Designing a minibinder against an Oscillospiraceae flavodoxin

This site on flavodoxin from Oscillospiraceae is built mostly from loops, in which methionines and aromatic rings lie close to charged side chains. A binder has to cover the greasy groups without taking water away from charges for which it offers no partner. The starting design is a helical minibinder of 78 residues that faces the site with its first and third helices.

Target sequence: MKIAVRYYTRSGNTKKLAEAIADAVKVDAKDVTIPLMEKADILFLGCSYYAFDVDEAVKNFISENRKNIGKIVCFGTSAMMKSMIKPVKKVADAAGVQVAKDDFHCKGSFGPMHKGKPDENDLKRAADFAKMIMEQ

Starting binder sequence: GRSFEELFKEAMRLLVEFVLVAENGGKEEKLQELLNKLVEVYKEADNEEFKEMIKEEVVEALTDAGLPVEDFLKAINQ

Modelled complex:
Amino acid sequence: MKIAVRYYTRSGNTKKLAEAIADAVKVDAKDVTIPLMEKADILFLGCSYYAFDVDEAVKNFISENRKNIGKIVCFGTSAMMKSMIKPVKKVADAAGVQVAKDDFHCKGSFGPMHKGKPDENDLKRAADFAKMIMEQ
Amino acid sequence: GRSFEELFKEAMRLLVEFVLVAENGGKEEKLQELLNKLVEVYKEADNEEFKEMIKEEVVEALTDAGLPVEDFLKAINQ
Repeated sequence: MKIAVRYYTRSGNTKKLAEAIADAVKVDAKDVTIPLMEKADILFLGCSYYAFDVDEAVKNFISENRKNIGKIVCFGTSAMMKSMIKPVKKVADAAGVQVAKDDFHCKGSFGPMHKGKPDENDLKRAADFAKMIMEQ
Repeated sequence: GRSFEELFKEAMRLLVEFVLVAENGGKEEKLQELLNKLVEVYKEADNEEFKEMIKEEVVEALTDAGLPVEDFLKAINQ
């Protein structure tokens, strides 16, 4: 089984999750500017976003790497949303890429809101999530 | 009405300001003004996930400040 971890982050919150996930599944976390050089059976794809949309960098990554993506497992942070699946699935469906039903989401800090998030418990939960996905 | 993007930006601005005012022991009149505006955004929004998020964040901020939530909950149901 081949695993990749890719993330898009504006504030570093999603990068923290990506690194915890990547460590748990023993790969390097890389941002979405780094292409997939070989097929990944599972791609952990992390984003943070504003106003219920994923950044163009994420959309471009999915489109450009579609032939090397077996299945996307979403993770992410936001101040105001609970799940990344819907906006990612909209883009992935257009590219013919499967998105898993399970995702990981937690709060990320935003100004005075949610100070300290993601915290160490969130990072542990993200790592546990990644191990659970690997056991399926 | 206002677009989703406009409502989202306004809710974020209001929530940030509300939390700052509440943390710094701000005036009750200012807190009520911000809450009224958040109720307005809540009622104008038509995305259920976004409405639930506004509700959750306001209740959290009031609770953290030791303030009652009941008037806000009534207002969003009117």

All structures and outcomes here are computed predictions, and none has been checked by experiment.

The first variant, Leu15→Phe/Glu49→Asn/Glu56→Asp, is expected to be a weaker binder than the starting design. Originally, binder Leu15 rests against target Met80 and Met113, binder Glu49 lies on target Met81, and binder Glu56 forms a salt bridge with target Lys82. The variant cannot be placed reliably on the target, so its contacts are unknown, and no single change can be blamed.

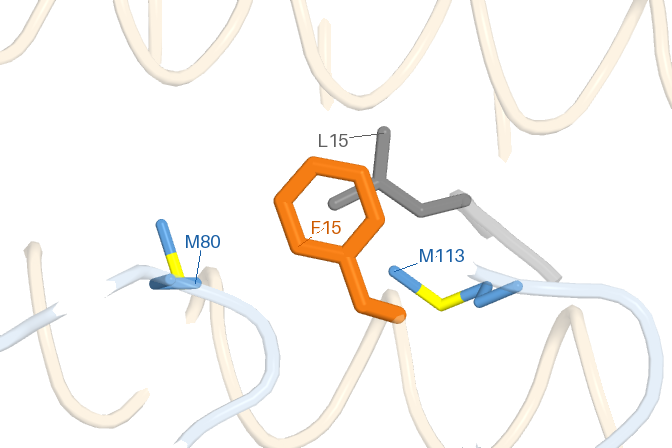
Leu15→Phe beside target Met80 and Met113, with the old side chain gray, the new one orange and target residues blue. Here and below, any dashes link polar atoms that lie close in one sampled model; the text goes by what most predictions agree on, which may be fewer bonds.

Glu57→Trp, in the third helix, is predicted to be harmful. The glutamate pairs with target Lys107, hydrogen bonds to His114 and touches Met113. With tryptophan, no trustworthy arrangement of the complex emerges. A large neutral ring cannot replace the salt bridge and may also be hard to accommodate.

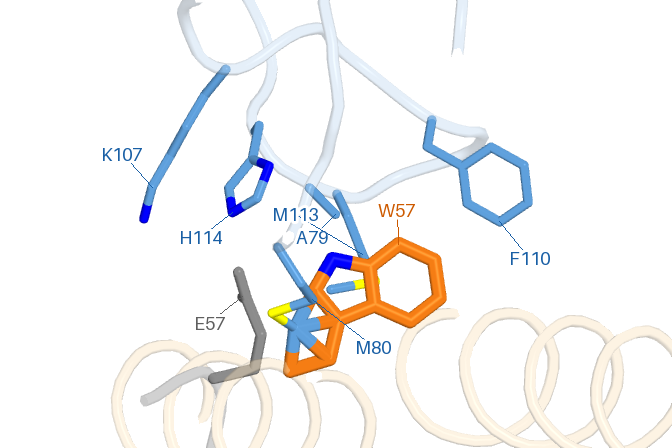
Glu57→Trp among target residues including Lys107, Met113 and His114.

On its own, Glu56→Asp is predicted to be tolerated, with no real gain, and is not kept. Aspartate is one carbon shorter and only grazes target Lys82, while binder Met12 gains contact with target Ala79 and binder Met53 with target Met81. The salt bridge appears dispensable, and this change alone does not account for the first variant's result.

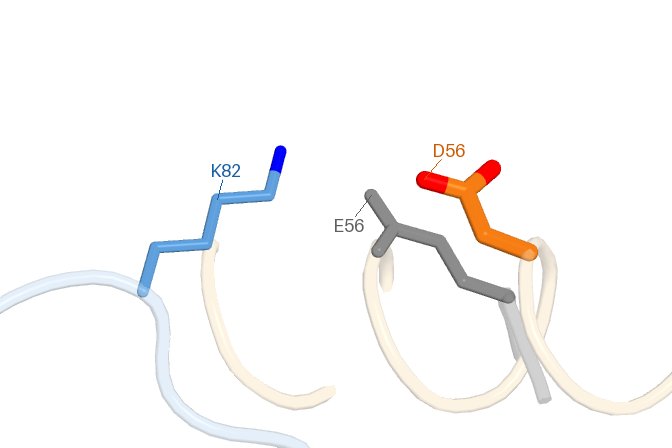
Glu56→Asp beside target Lys82.

For Met53→Gly the predicted effect is positive, making this the best design so far. The methionine in the third helix lies against target Met80, which glycine hardly reaches. In the first helix, binder Phe4 gains target Met81, binder Ala11 gains target Met80, and binder Phe8 trades target Ala51 for Phe52. Although glycine usually destabilizes a helix, removing bulk here may let the binder settle closer.

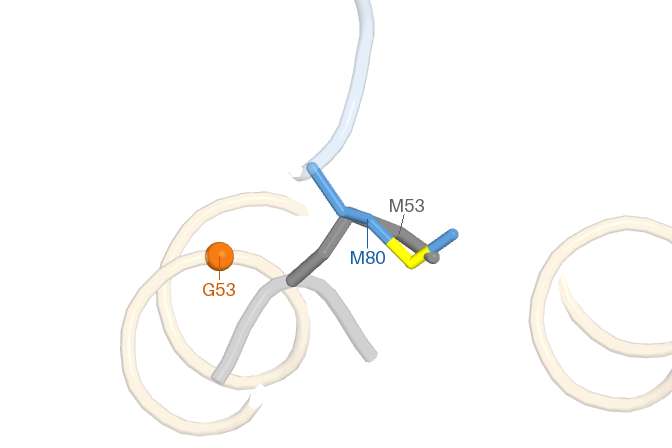
Met53→Gly beside target Met80.

Phe50→Leu is predicted to be harmless but no improvement on the glycine design, so phenylalanine stays. Its ring projects from the third helix onto target Met80 and Met81, both of which the smaller leucine merely brushes. Elsewhere, gains such as binder Glu57 against target Met80 may offset losses such as binder Phe4 against target Met81.

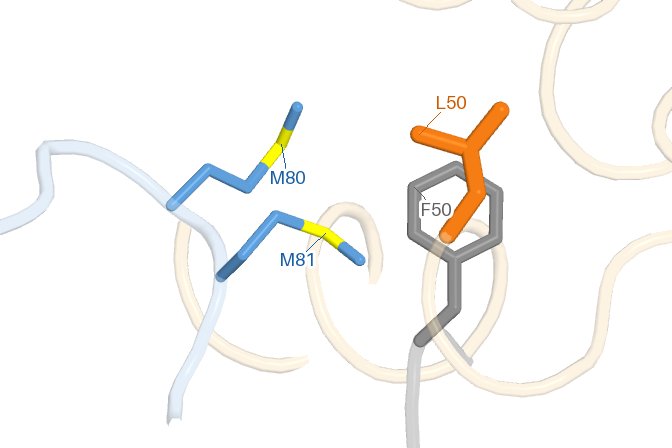
Phe50→Leu with target Met80 and Met81.

Shortening an acid with Glu57→Asp has a negative predicted effect. Aspartate retains both the salt bridge to target Lys107 and the hydrogen bond to His114, and binder Glu49 adds a hydrogen bond to the backbone of target Ser83. The contacts do not explain the loss, though glutamate may reach the same partners with less strain.

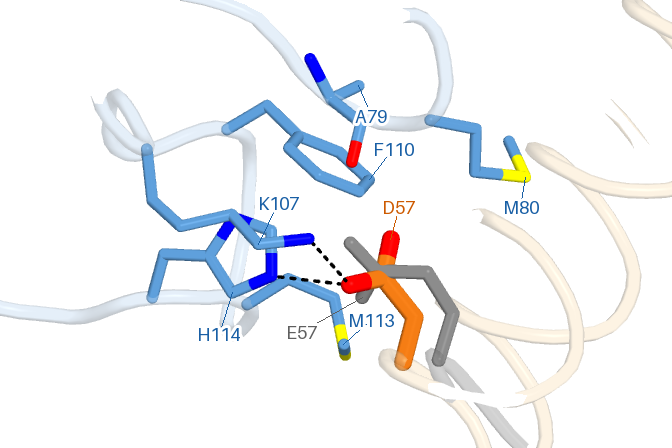
Glu57→Asp among target residues including Lys107 and His114.

Phe4→Glu/Phe8→Tyr/Val21→Ala is predicted to be advantageous, and all three changes to the first helix are carried forward. Binder Glu4 stays against target Phe52 but gives up Met81. Binder Tyr8 keeps target Phe52, Met80 and Met81 while exchanging Tyr49 for Tyr50 and Ala51. Binder position 21 has no lasting contact before or after. Binder Asn47 and Phe50 also close on target Phe52, although binder Glu5 loosens from it. Better enclosure of that ring may contribute, but the credit cannot be divided among the changes.

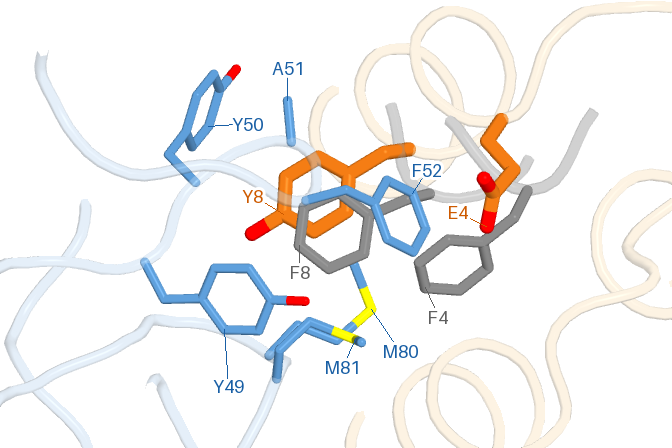
Phe8→Tyr and Phe4→Glu with target Tyr49, Tyr50, Ala51, Phe52, Met80 and Met81.

The charge reversal Glu5→Lys has an essentially neutral predicted effect, leaving the best design so far unchanged. Near the start of the first helix, glutamate only skims target Ala51 and Phe52, whereas lysine lies on target Ala51 and pairs with Asp53. An exposed salt bridge competes with water, which may be why it brings no clear benefit here.

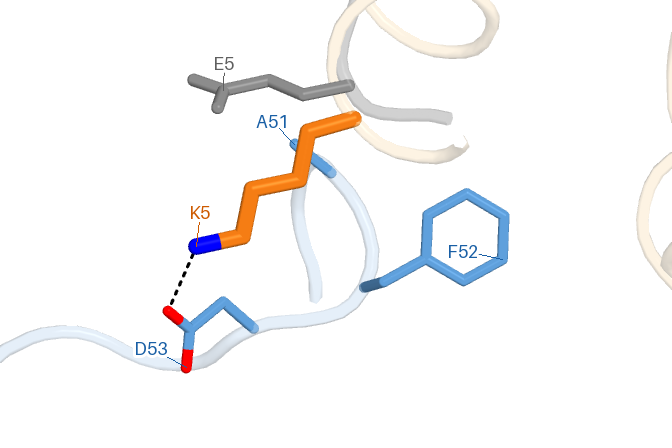
Glu5→Lys with target Ala51, Phe52 and Asp53.

Leu15→Gln, midway along the first helix, is predicted to be damaging. Both side chains touch target Met80 and Met113, but glutamine brings a polar amide to these greasy neighbours, probably at a cost in lost hydration. Other contacts also disappear, including binder Tyr8 with target Met80 and binder Met12 with target Met113.

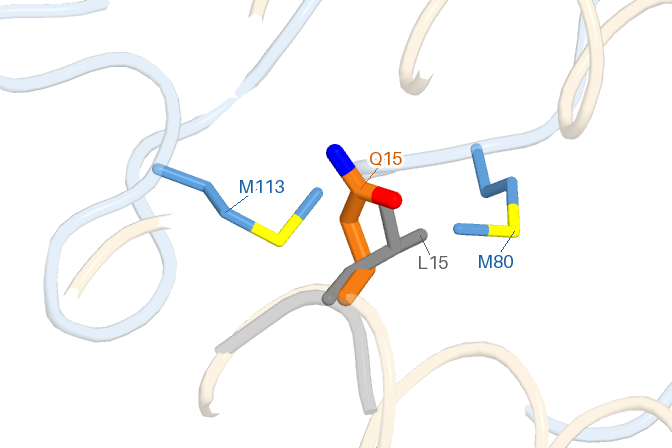
Leu15→Gln beside target Met80 and Met113.

With Gly53→Glu, the design is expected to be a much weaker binder. Where glycine scarcely meets target Met80, glutamate presses on it and forms a salt bridge with Lys107. Further contacts appear elsewhere, but binder Tyr8 loses target Tyr50 and Ala51, and binder Asn47 loses target Phe52. Since methionine also fares worse than glycine, a long side chain here probably disturbs the seating of the binder, whatever it gains locally.

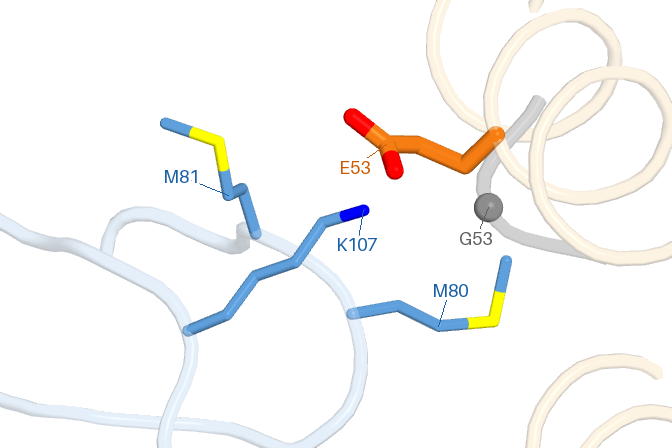
Gly53→Glu with target Met80, Met81 and Lys107.

Phe50→Leu, tried now in the design carrying Glu4, Tyr8 and Ala21, is predicted to be helpful and is kept. Leucine holds target Phe52 and Met81 but releases Met80. Binder Ile54 now meets that methionine, binder Tyr8 hydrogen bonds to its backbone, and binder Lys9 reaches target Ala51, while the bridge from binder Glu56 to target Lys82 is lost. The same change was neutral earlier, so its value depends on its surroundings. Perhaps leucine makes room for a hydrogen bond that the earlier Phe8, lacking a hydroxyl, could not form.

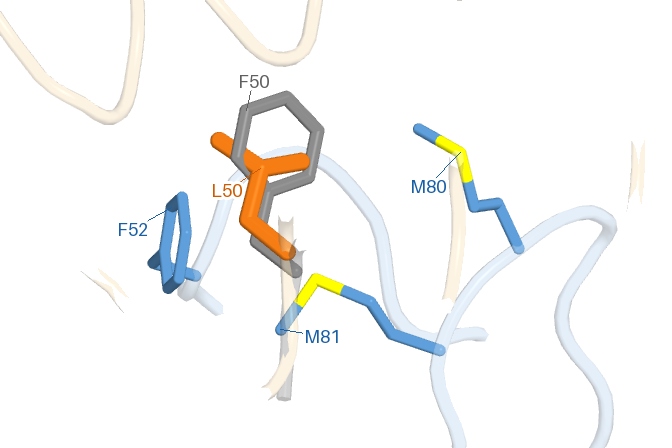
Phe50→Leu with target Phe52, Met80 and Met81.

The predicted effect of Leu20→Tyr is negative. Leucine, late in the first helix, sits against target Pro112, but the larger tyrosine makes only glancing contact, suggesting a poor match of shape. Binder Tyr8 also loses its hydrogen bond to target Met80, and binder Leu50 and Ile54 part from target Met81 and Met80, respectively.

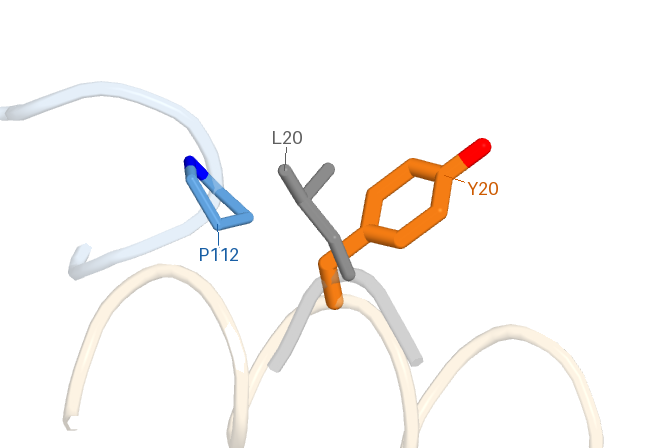
Leu20→Tyr beside target Pro112.

Lys74→Glu, in the fourth helix, is predicted to be harmful. Neither side chain has a persistent contact with the target, yet binder Tyr8 loses its hydrogen bond and binder Lys9 leaves target Tyr50 and Ala51. No direct contact explains this, so an effect through overall charge or helix packing remains conjecture.

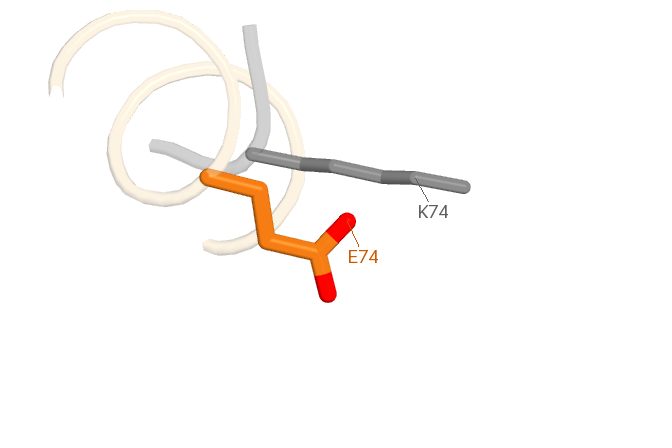
Lys74→Glu, with no target residue near enough to be drawn.

The Leu20→Ala variant is expected to be a weaker binder than the best design so far. Alanine still touches target Pro112, though presumably over less surface, and binder Tyr8, Leu50 and Ile54 suffer the same losses as with tyrosine. With both a larger and a smaller replacement disfavored, a medium aliphatic side chain seems to suit the proline ring.

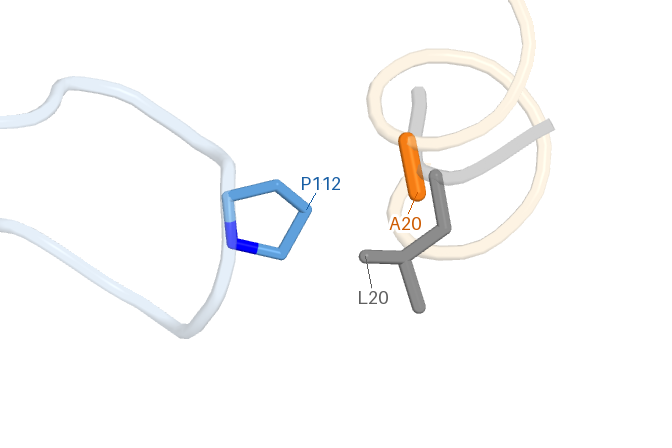
Leu20→Ala beside target Pro112.

Removing a charge with Glu23→Gln is predicted to be damaging. At the far end of the first helix, glutamate forms a salt bridge with target Lys115, while glutamine only brushes that lysine and Pro112. The two side chains are similar in size, which points to charge as the useful property. Binder Tyr8 again loses its hydrogen bond.

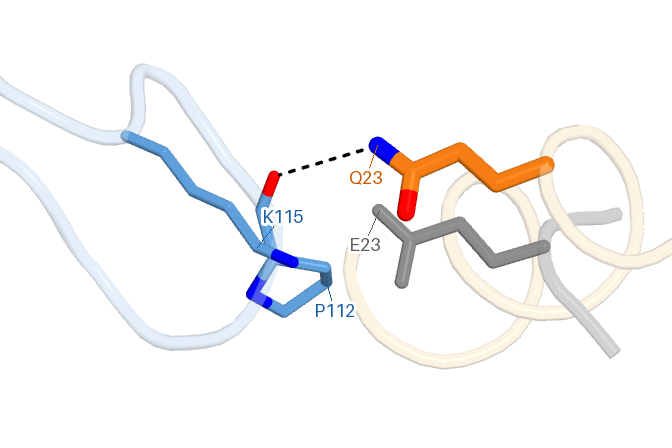
Glu23→Gln with target Pro112 and Lys115.

For Glu4→Tyr, the predicted effect is strongly negative. Either residue lies against target Phe52, but with tyrosine, binder Tyr8 and Lys9 both lose target Tyr50, and the hydrogen bond to the backbone of target Met80 disappears. Pairing two aromatic rings can look attractive, yet here the added bulk may shift the start of the first helix out of place.

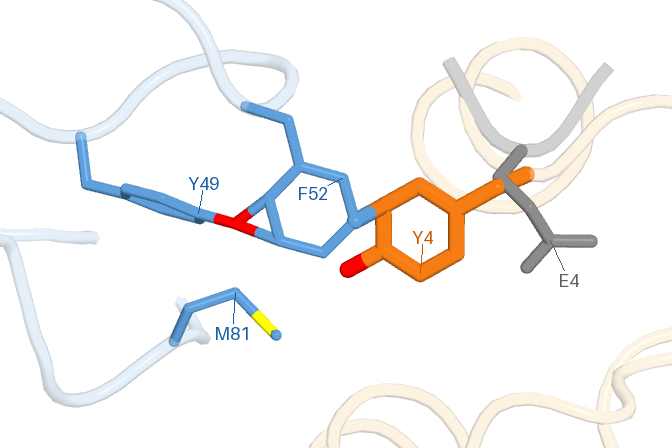
Glu4→Tyr with target Tyr49, Phe52 and Met81.

Glu4→Ile/Glu5→Tyr/Glu57→His is predicted to be very harmful. Binder Ile4 remains on target Phe52, and binder Tyr5 makes fuller contact with target Ala51. Binder His57 keeps a hydrogen bond to target His114 and adds one to the backbone of Ala79, but gives up Met113 and the salt bridge to Lys107. Binder Leu50 also loses target Phe52 and Met81. The missing charge pair is a plausible contributor, but the three changes cannot be separated.

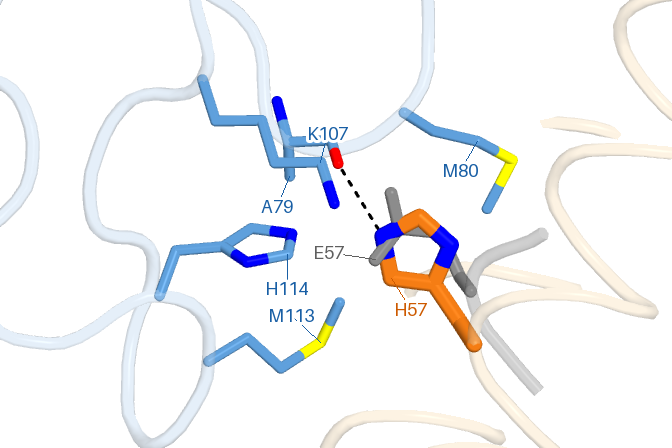
Glu57→His with target Ala79, Met80, Lys107, Met113 and His114.

Glu5→Lys, repeated in the design carrying Leu50, is predicted to be advantageous and gives a new best design so far. Faint contacts with target Ala51 and Phe52 give way to a salt bridge with Asp53, and the other contacts hold. Replacing a like charge with an opposite one probably helps. However, the same bridge formed earlier without benefit, and the contacts do not fully explain the difference.

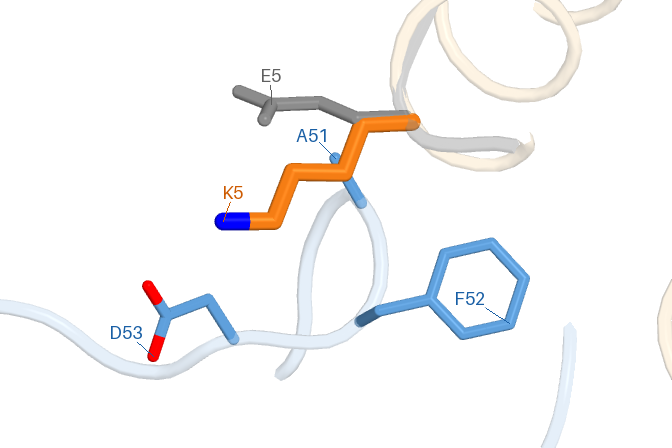
Glu5→Lys beside target Ala51, Phe52 and Asp53.

Val16→Ala has a negative predicted effect and is not kept. From the first helix, valine spans target Phe110 and Pro112, whereas alanine reaches only the proline. Binder Ile54 also leaves target Met80. New salt bridges from binder Glu49 and Glu56 to target Lys86 and Lys82, respectively, apparently cannot repay the lost hydrophobic contact.

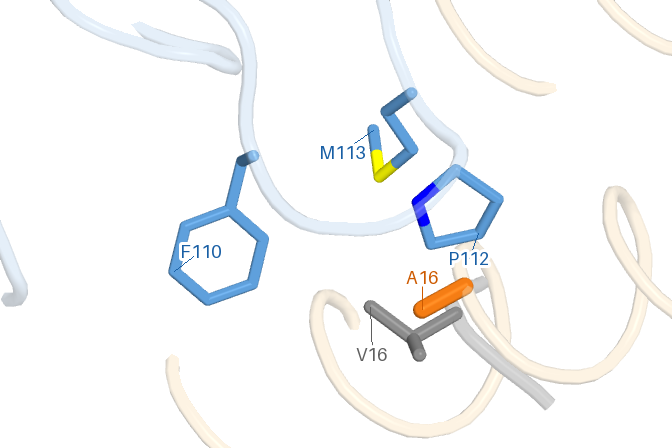
Val16→Ala with target Phe110, Pro112 and Met113.

The best design overall carries Phe4→Glu/Glu5→Lys/Phe8→Tyr/Val21→Ala/Phe50→Leu/Met53→Gly. It is expected to be a much stronger binder than the starting design, and its interface is modelled with confidence.

Final binder sequence: GRSEKELYKEAMRLLVEFVLAAENGGKEEKLQELLNKLVEVYKEADNEELKEGIKEEVVEALTDAGLPVEDFLKAINQ

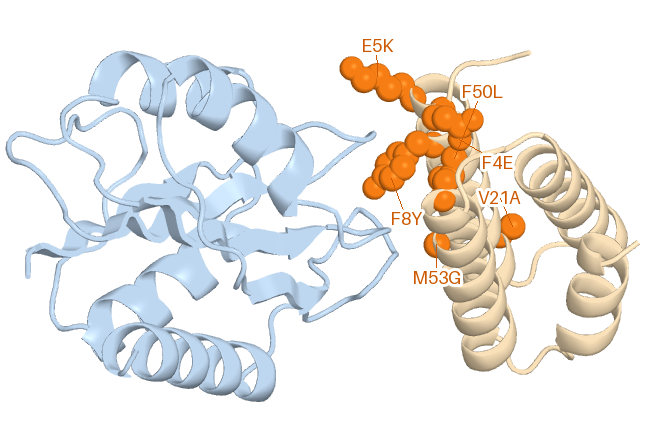
The whole final complex, with the target pale blue, the binder pale orange and the side chains that differ from the start as orange spheres.

The predictions favor a largely hydrophobic stripe along the binder's first helix. Binder Tyr8 touches target Tyr50, Ala51, Phe52, Met80 and Met81 and hydrogen bonds to the Met80 backbone, a bond missing from many of the later disfavored variants, although the tyrosine is never tested alone. Binder Met12, never varied, covers target Ala79, Met80, Phe110 and Met113. Binder Leu15, Val16 and Leu20 extend the stripe over target Met113, Phe110 and Pro112, and each is preferred to its tested replacements. On the third helix, the predictions favor less bulk near target Met80 and Met81, with glycine at binder position 53 and, once Glu4, Tyr8 and Ala21 are present, leucine at 50.

Around this core, the favored charges are binder Glu57 against target Lys107 and His114, binder Glu23 against target Lys115 and, in the final setting, binder Lys5 against target Asp53. Binder Glu4 and Lys74 are also worth retaining, while the bridge to target Lys82 appears optional. The predictions argue against a long side chain at binder position 53, tyrosine at 4 or 20, a polar amide at 15, alanine at 16 or 20, and a shorter or uncharged residue at 57. They favor an added salt bridge only where the surrounding hydrophobic contacts stay intact.